Target: sporulation protein YqfC, from the Terrabacteria group: MKMIDKIKNYIYDPKMSVHIYKNKVNIVNYVEIEHFDSNKVIVSTDDGNITVEGKNLVVSKLLGNEILISGDIKQIELR

Starting antibody Fv, with heavy (HC) and light (LC) chains each numbered sequentially: VH: EVQLVESGGNLVQPGGSLRLSCEVSGFTVSQNFMSWVRQAPGQGLEWLSIILSDGTKYYAESVKDRFTISRPDSKNTLYLQMNSLRAEDTGTYFCARLTVGRRSDKDVWGQGTTVTVSS VL: DIQMTQSPSSLSASVGDRVTITCQASQDVQYFLNWYQQKPGKAPKLLIYGADNLATGVSSKFSGSGSGTHFTLTISSLQPEDIATYYCQQYYQLPWSFGGGTKVEIK

Co-folded model of the target and the binder:
């Protein structure tokens, strides 16, 4: 990571956080949606990938730094 | 190969209606966030609408209540229904998959379809 | 809603000149800002994403900088193929929005 990237990360506090509710997962400071279908959503972050598995999954809220995944959630994995 | 092809642009009178289509190949419309963007002749780009994966729709104020974005699951096609057309709606209409998050490799545009609204 | 203001609206420069275009957001968009190049009759092409990242296949003569509400696009050495209109676009918050554009010409 270049020095300028470390300074940007410090200023904007880009640490990812995951907030889990019944039938919802909110991910703050995501990088990209890597994969999306109704059974699996894979989201990349600066701290690794988050995989959400389940049924009827949709991405229902989208901000530059925040994403909401809704549906019948069975498993969440951080790798 | 990823490709977006718009169609349905035409000459219409003020107050008329038109439906634009965007046929998509290379990815699934319902698994992506799809937008419409327009450009009046000699003018800048104007973002118009997006449909999210849960079907939630957002519109620019300039077209809210007159335009409807949709993506029927049985077709890999994005639509824009345009009602109550006005002269200021004249322009080229692009469908696009615009950047979300911090990665740019998924940005893709069609070549556009032209709508002319004149009396 | 977030409004994007570009300046200048047009400019003329000589071949080989360094060109700088600015974009100001009405609210903090952090670094969620793209720069596009559009040539007449063509769809826009992404140059810079996330304020300062070069898009795949784009010449390194283009660079972006800034965060928050003030952003710049720089063309290090202007060439005839760079004649185009350049747009900034915020993607921090829906509804998304483009700047008014900057038309770049060779004098």

All structures and binding effects described here are computed, and none has been measured.

## HC S53N

Q: HC S53, in CDR-H2, rests against target F36 and hydrogen-bonds to the backbone of target V59. What happens with asparagine here?

A: The modelled interface deteriorates relative to the starting design, which remains the reference. The mutant cannot be placed confidently on the target. Asparagine also forms hydrogen bonds, but it may be too long for the space serine occupies.

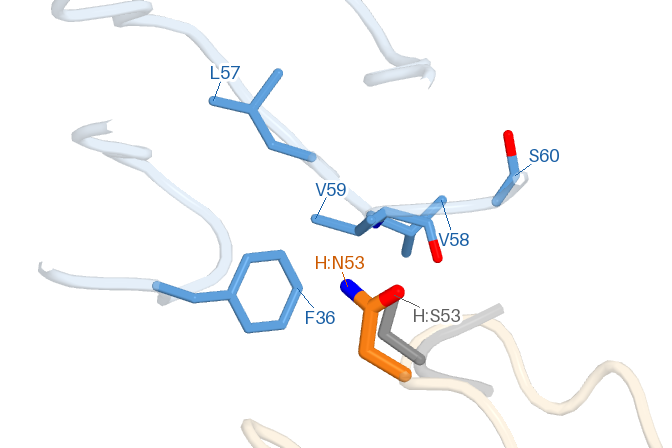
HC S53N laid onto the earlier design's pose, with the old side chain gray, the new one orange and target F36, V58, V59 and S60 blue. Throughout, dashed lines are the polar contacts of just the one model drawn; the text goes by what most predictions agree on, which may be fewer bonds.

## HC L52K

Q: HC L52, also in CDR-H2, only grazes target V59. How does lysine fare in its place?

A: This mutant is expected to be a much weaker binder and is dropped. Its binding geometry is uncertain. Despite its light contact, leucine faces a hydrophobic target residue, where a charge would probably be costly to bury.

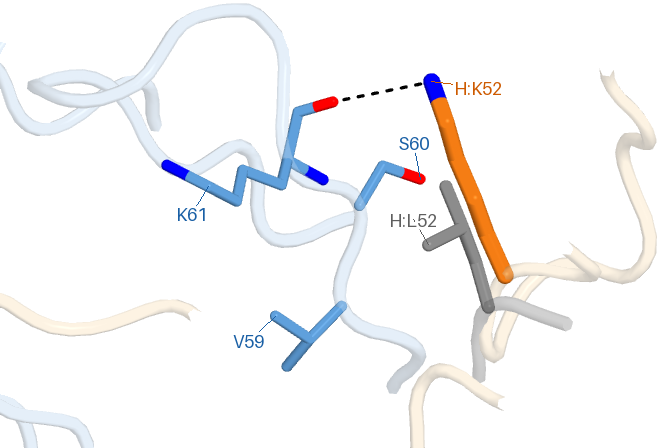
HC L52K near target V59, S60 and K61.

## HC G101H

Q: In CDR-H3, HC G101 brushes target Y30, V31, E32 and G64. What does adding a histidine side chain do?

A: The predicted effect is negative, so glycine stays. No reliable pose emerges. With the target close on several sides, there may be no room for a ring, or the loop may need glycine's backbone freedom.

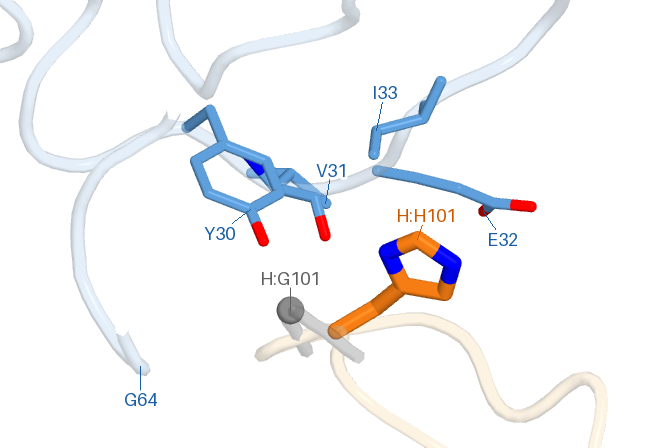
HC G101H among target Y30, V31, E32, I33 and G64.

## LC Y91E

Q: LC Y91, in CDR-L3, has only a faint contact with target G64. What follows from its replacement with glutamate?

A: The replacement is predicted to be damaging and is not kept. The model settles on no clear arrangement of the complex. Such a faint contact explains little, though the ring might support the antibody's own loops in a way glutamate cannot.

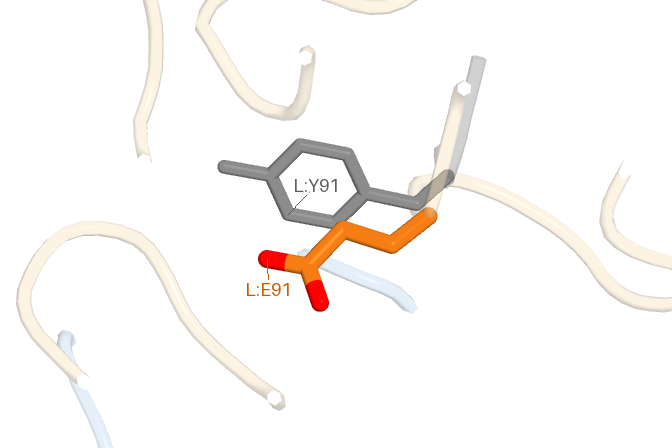
LC Y91E, with no target residue close enough to be drawn.

## HC F33I

Q: HC F33, in CDR-H1, lies against target I33, V59 and L62, all hydrophobic strand residues. How does isoleucine compare?

A: It is expected to reduce affinity sharply, and the reference is unchanged. The mutant has no dependable docking position. Hydrophobicity alone seems insufficient: a shorter, branched side chain probably cannot cover the patch as the flat ring does.

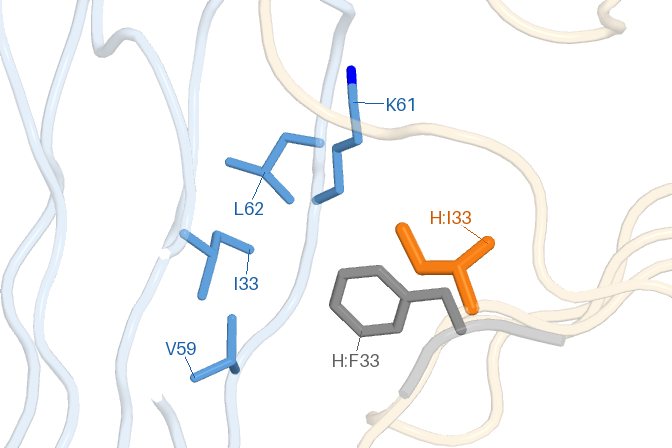
HC F33I beside target I33, V59, K61 and L62.

## LC Q30F

Q: LC Q30, in CDR-L1, leans on Y12 in a target loop. What is the effect of phenylalanine?

A: The replacement is predicted to be tolerated, with no real gain, and is not carried forward. The new ring finds no lasting target contact, while HC L52 now nestles against target V59 and L62. Either the Y12 contact matters little, or the gains elsewhere offset its loss.

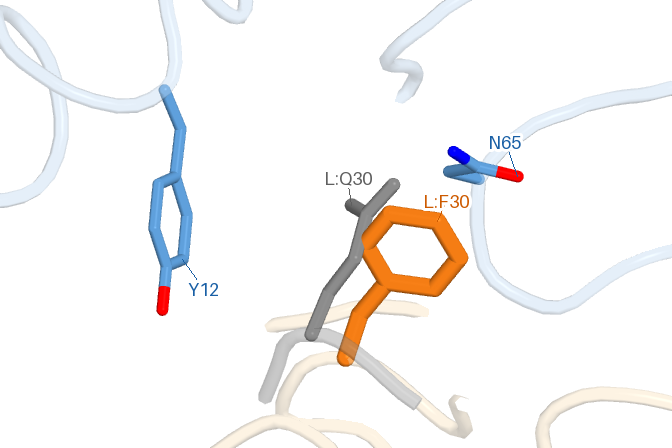
LC Q30F near target Y12 and N65.

## HC F33Y

Q: Tyrosine adds a hydroxyl to the ring of HC F33, which covers target I33, V59 and L62. How does the interface respond?

A: The modelled interface deteriorates, though less than with isoleucine, and phenylalanine is retained. The pose is again uncertain. Keeping the ring probably preserves some of the fit, but the hydroxyl may be crowded or lack a partner among these nonpolar side chains.

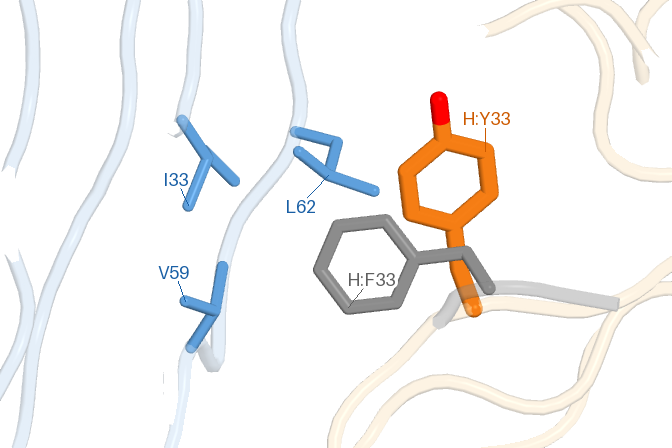
HC F33Y against target I33, V59 and L62.

## HC S53D

Q: What if aspartate replaces HC S53, which touches target F36 and hydrogen-bonds to the target V59 backbone?

A: A weaker binder is expected, so serine stays. Where this mutant sits on the target is unresolved. Since neutral asparagine also sets the design back, charge is unlikely to be the whole explanation. Both replacements may be too bulky to reproduce serine's fit.

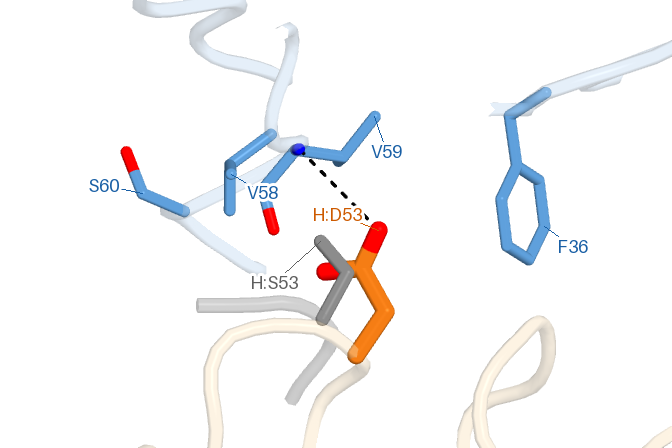
HC S53D near target F36, V58, V59 and S60.

## HC F33N

Q: HC F33 contacts target I33, V59 and L62 through its ring. What does a small amide do there?

A: The predicted effect is strongly negative, and the mutant is set aside. It yields no trustworthy pose. Tyrosine is the least harmful of the three replacements here, which suggests that the patch needs an aromatic ring, preferably a wholly nonpolar one.

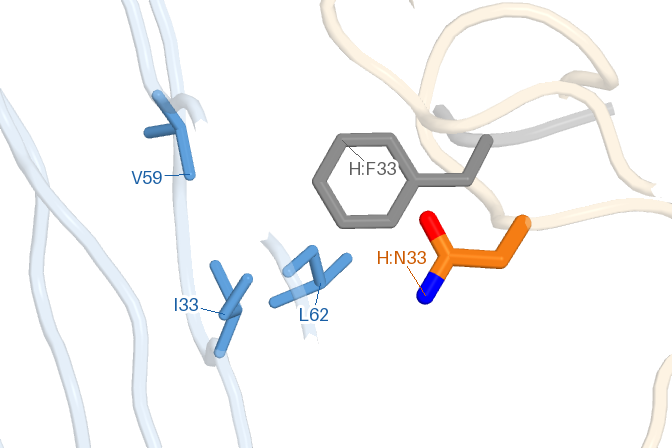
HC F33N facing target I33, V59 and L62.

## LC Y31I

Q: LC Y31, in CDR-L1, makes only glancing contact with target Y12. What comes of changing it to isoleucine?

A: This replacement is expected to enhance affinity greatly, and the mutant becomes the reference. Isoleucine has no persistent contact with the target, so direct contacts do not explain the gain. Removing a bulky ring might let neighboring loops settle more comfortably.

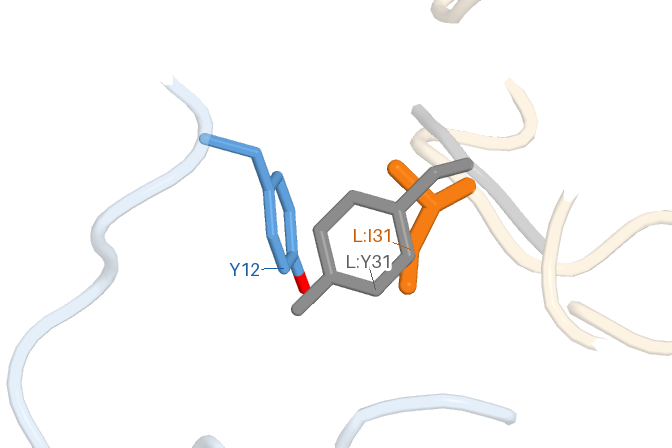
LC Y31I near target Y12.

## HC R102P

Q: In the reference, now carrying LC Y31I, HC R102 of CDR-H3 forms a salt bridge with target D46 and a hydrogen bond to the target Y30 backbone. It also lies against target V31, with a hydrogen bond joining their backbones. How does proline fare?

A: Proline is predicted to be highly damaging, and arginine is kept. The complex cannot be modelled with confidence. Proline has neither a positive charge nor a backbone NH, and it restricts the loop's shape. Any of these could contribute, and this mutant does not separate them.

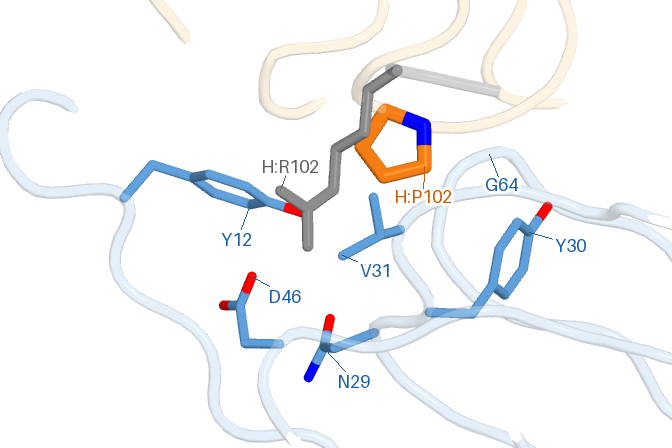
HC R102P with target Y12, N29, Y30, V31, D46 and G64.

## HC T56I

Q: HC T56, in CDR-H2, has no consistent contact with the target. What happens when it becomes isoleucine?

A: The modelled interface improves markedly, and the new reference carries both LC Y31I and HC T56I. Isoleucine packs against target S60, on the strand that HC F33 contacts at V59. It keeps threonine's branched shape but is longer and nonpolar, which probably lets it extend the contact surface.

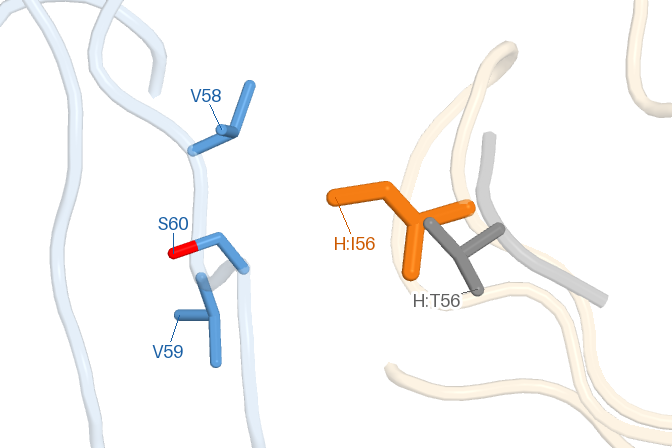
HC T56I beside target V58, V59 and S60.

## HC R103K

Q: HC R103, in CDR-H3, begins with a salt bridge to target E34, but in the current reference simply rests on target V31. What does lysine change?

A: The predicted effect is neutral, so the reference stands. Lysine keeps the V31 contact, and HC V100 gains one with target Y30. Either long, positively charged side chain seems adequate, suggesting that arginine's guanidinium group has no special role here.

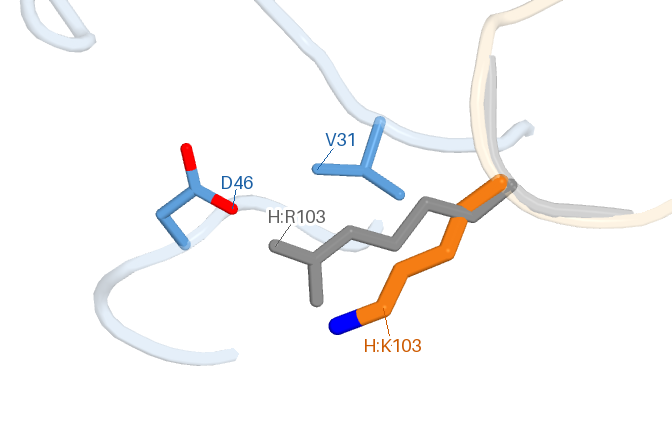
HC R103K near target V31 and D46.

## HC Q31W

Q: HC Q31, in CDR-H1, sits against target D37. What does the larger tryptophan do?

A: The mutant is expected to be a far weaker binder and is not adopted. Tryptophan touches target F36, D37 and S38. HC S53 regains its starting contact with target F36 and its hydrogen bond to the V59 backbone, and HC D54 meets target V58, but HC I56 loses target S60.

The ring may shift the heavy chain away from a better fit, or suit the acidic D37 less well than glutamine does. Additional contacts need not mean stronger predicted binding.

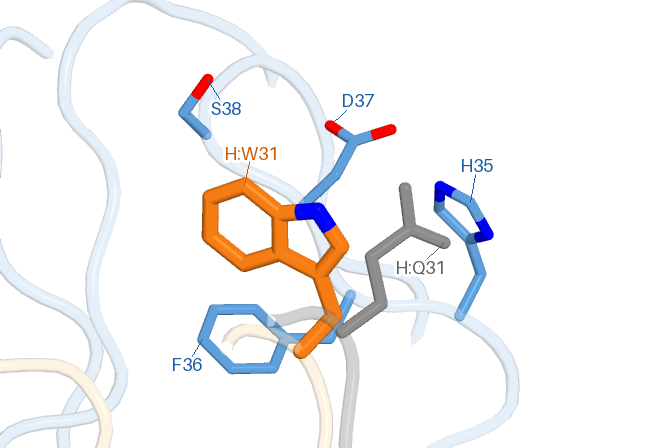
HC Q31W alongside target H35, F36, D37 and S38.

## LC Y92V

Q: The backbone of LC Y92, in CDR-L3, hydrogen-bonds to that of target G64. Does the side chain matter if valine is put there?

A: Valine is expected to reduce affinity, and tyrosine remains. The backbone hydrogen bond survives, but neighboring LC Q93 loses its contact with target L63. Tyrosine may help hold the loop in a shape that allows both interactions.

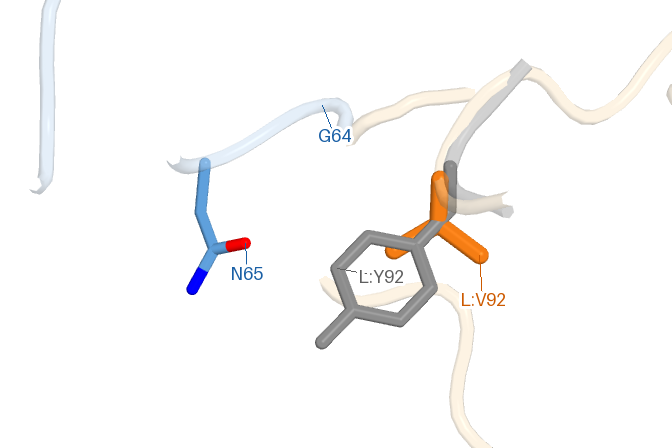
LC Y92V near target G64 and N65.

## The resulting design

The best design overall carries LC Y31I and HC T56I. It has a confidently modelled interface and is expected to be a much stronger binder than the starting antibody.

Its sequences are: VH: EVQLVESGGNLVQPGGSLRLSCEVSGFTVSQNFMSWVRQAPGQGLEWLSIILSDGIKYYAESVKDRFTISRPDSKNTLYLQMNSLRAEDTGTYFCARLTVGRRSDKDVWGQGTTVTVSS VL: DIQMTQSPSSLSASVGDRVTITCQASQDVQIFLNWYQQKPGKAPKLLIYGADNLATGVSSKFSGSGSGTHFTLTISSLQPEDIATYYCQQYYQLPWSFGGGTKVEIK

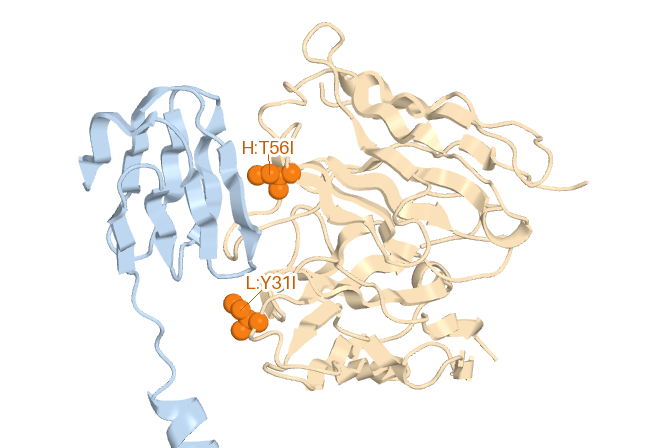
The whole final complex, with the target pale blue, the antibody pale orange and the side chains that differ from the start as orange spheres.

## What the predictions favor against YqfC

The predictions favor nonpolar cover for the target's hydrophobic strand residues. Phenylalanine at HC 33 spans target I33, F36, V59 and L62, and leucine at HC 52 adds to the L62 contact. Nearby, a small serine suits HC 53, now against target V58, and isoleucine at HC 56 reaches target S60.

In CDR-H3, they favor glycine at HC 101 and arginine at HC 102, which pairs with the target V31 backbone and the charge of D46. Arginine and lysine serve equally at HC 103. HC S104 hydrogen-bonds to target E32, though no mutant tests its importance.

The light chain holds target L63, G64 and N65 through LC Q93, the LC Y92 backbone and LC F32. Tyrosine is preferred over the replacements tried at LC 91 and LC 92, while isoleucine is strongly preferred to tyrosine at LC 31 without any steady target contact.

The models argue against losing or hydroxylating the HC F33 ring, putting lysine at HC 52, enlarging HC S53 or HC G101, introducing proline at HC 102, and placing tryptophan at HC 31. A residue with little target contact should not be assumed free to change, since such positions give both large predicted gains and clear predicted losses.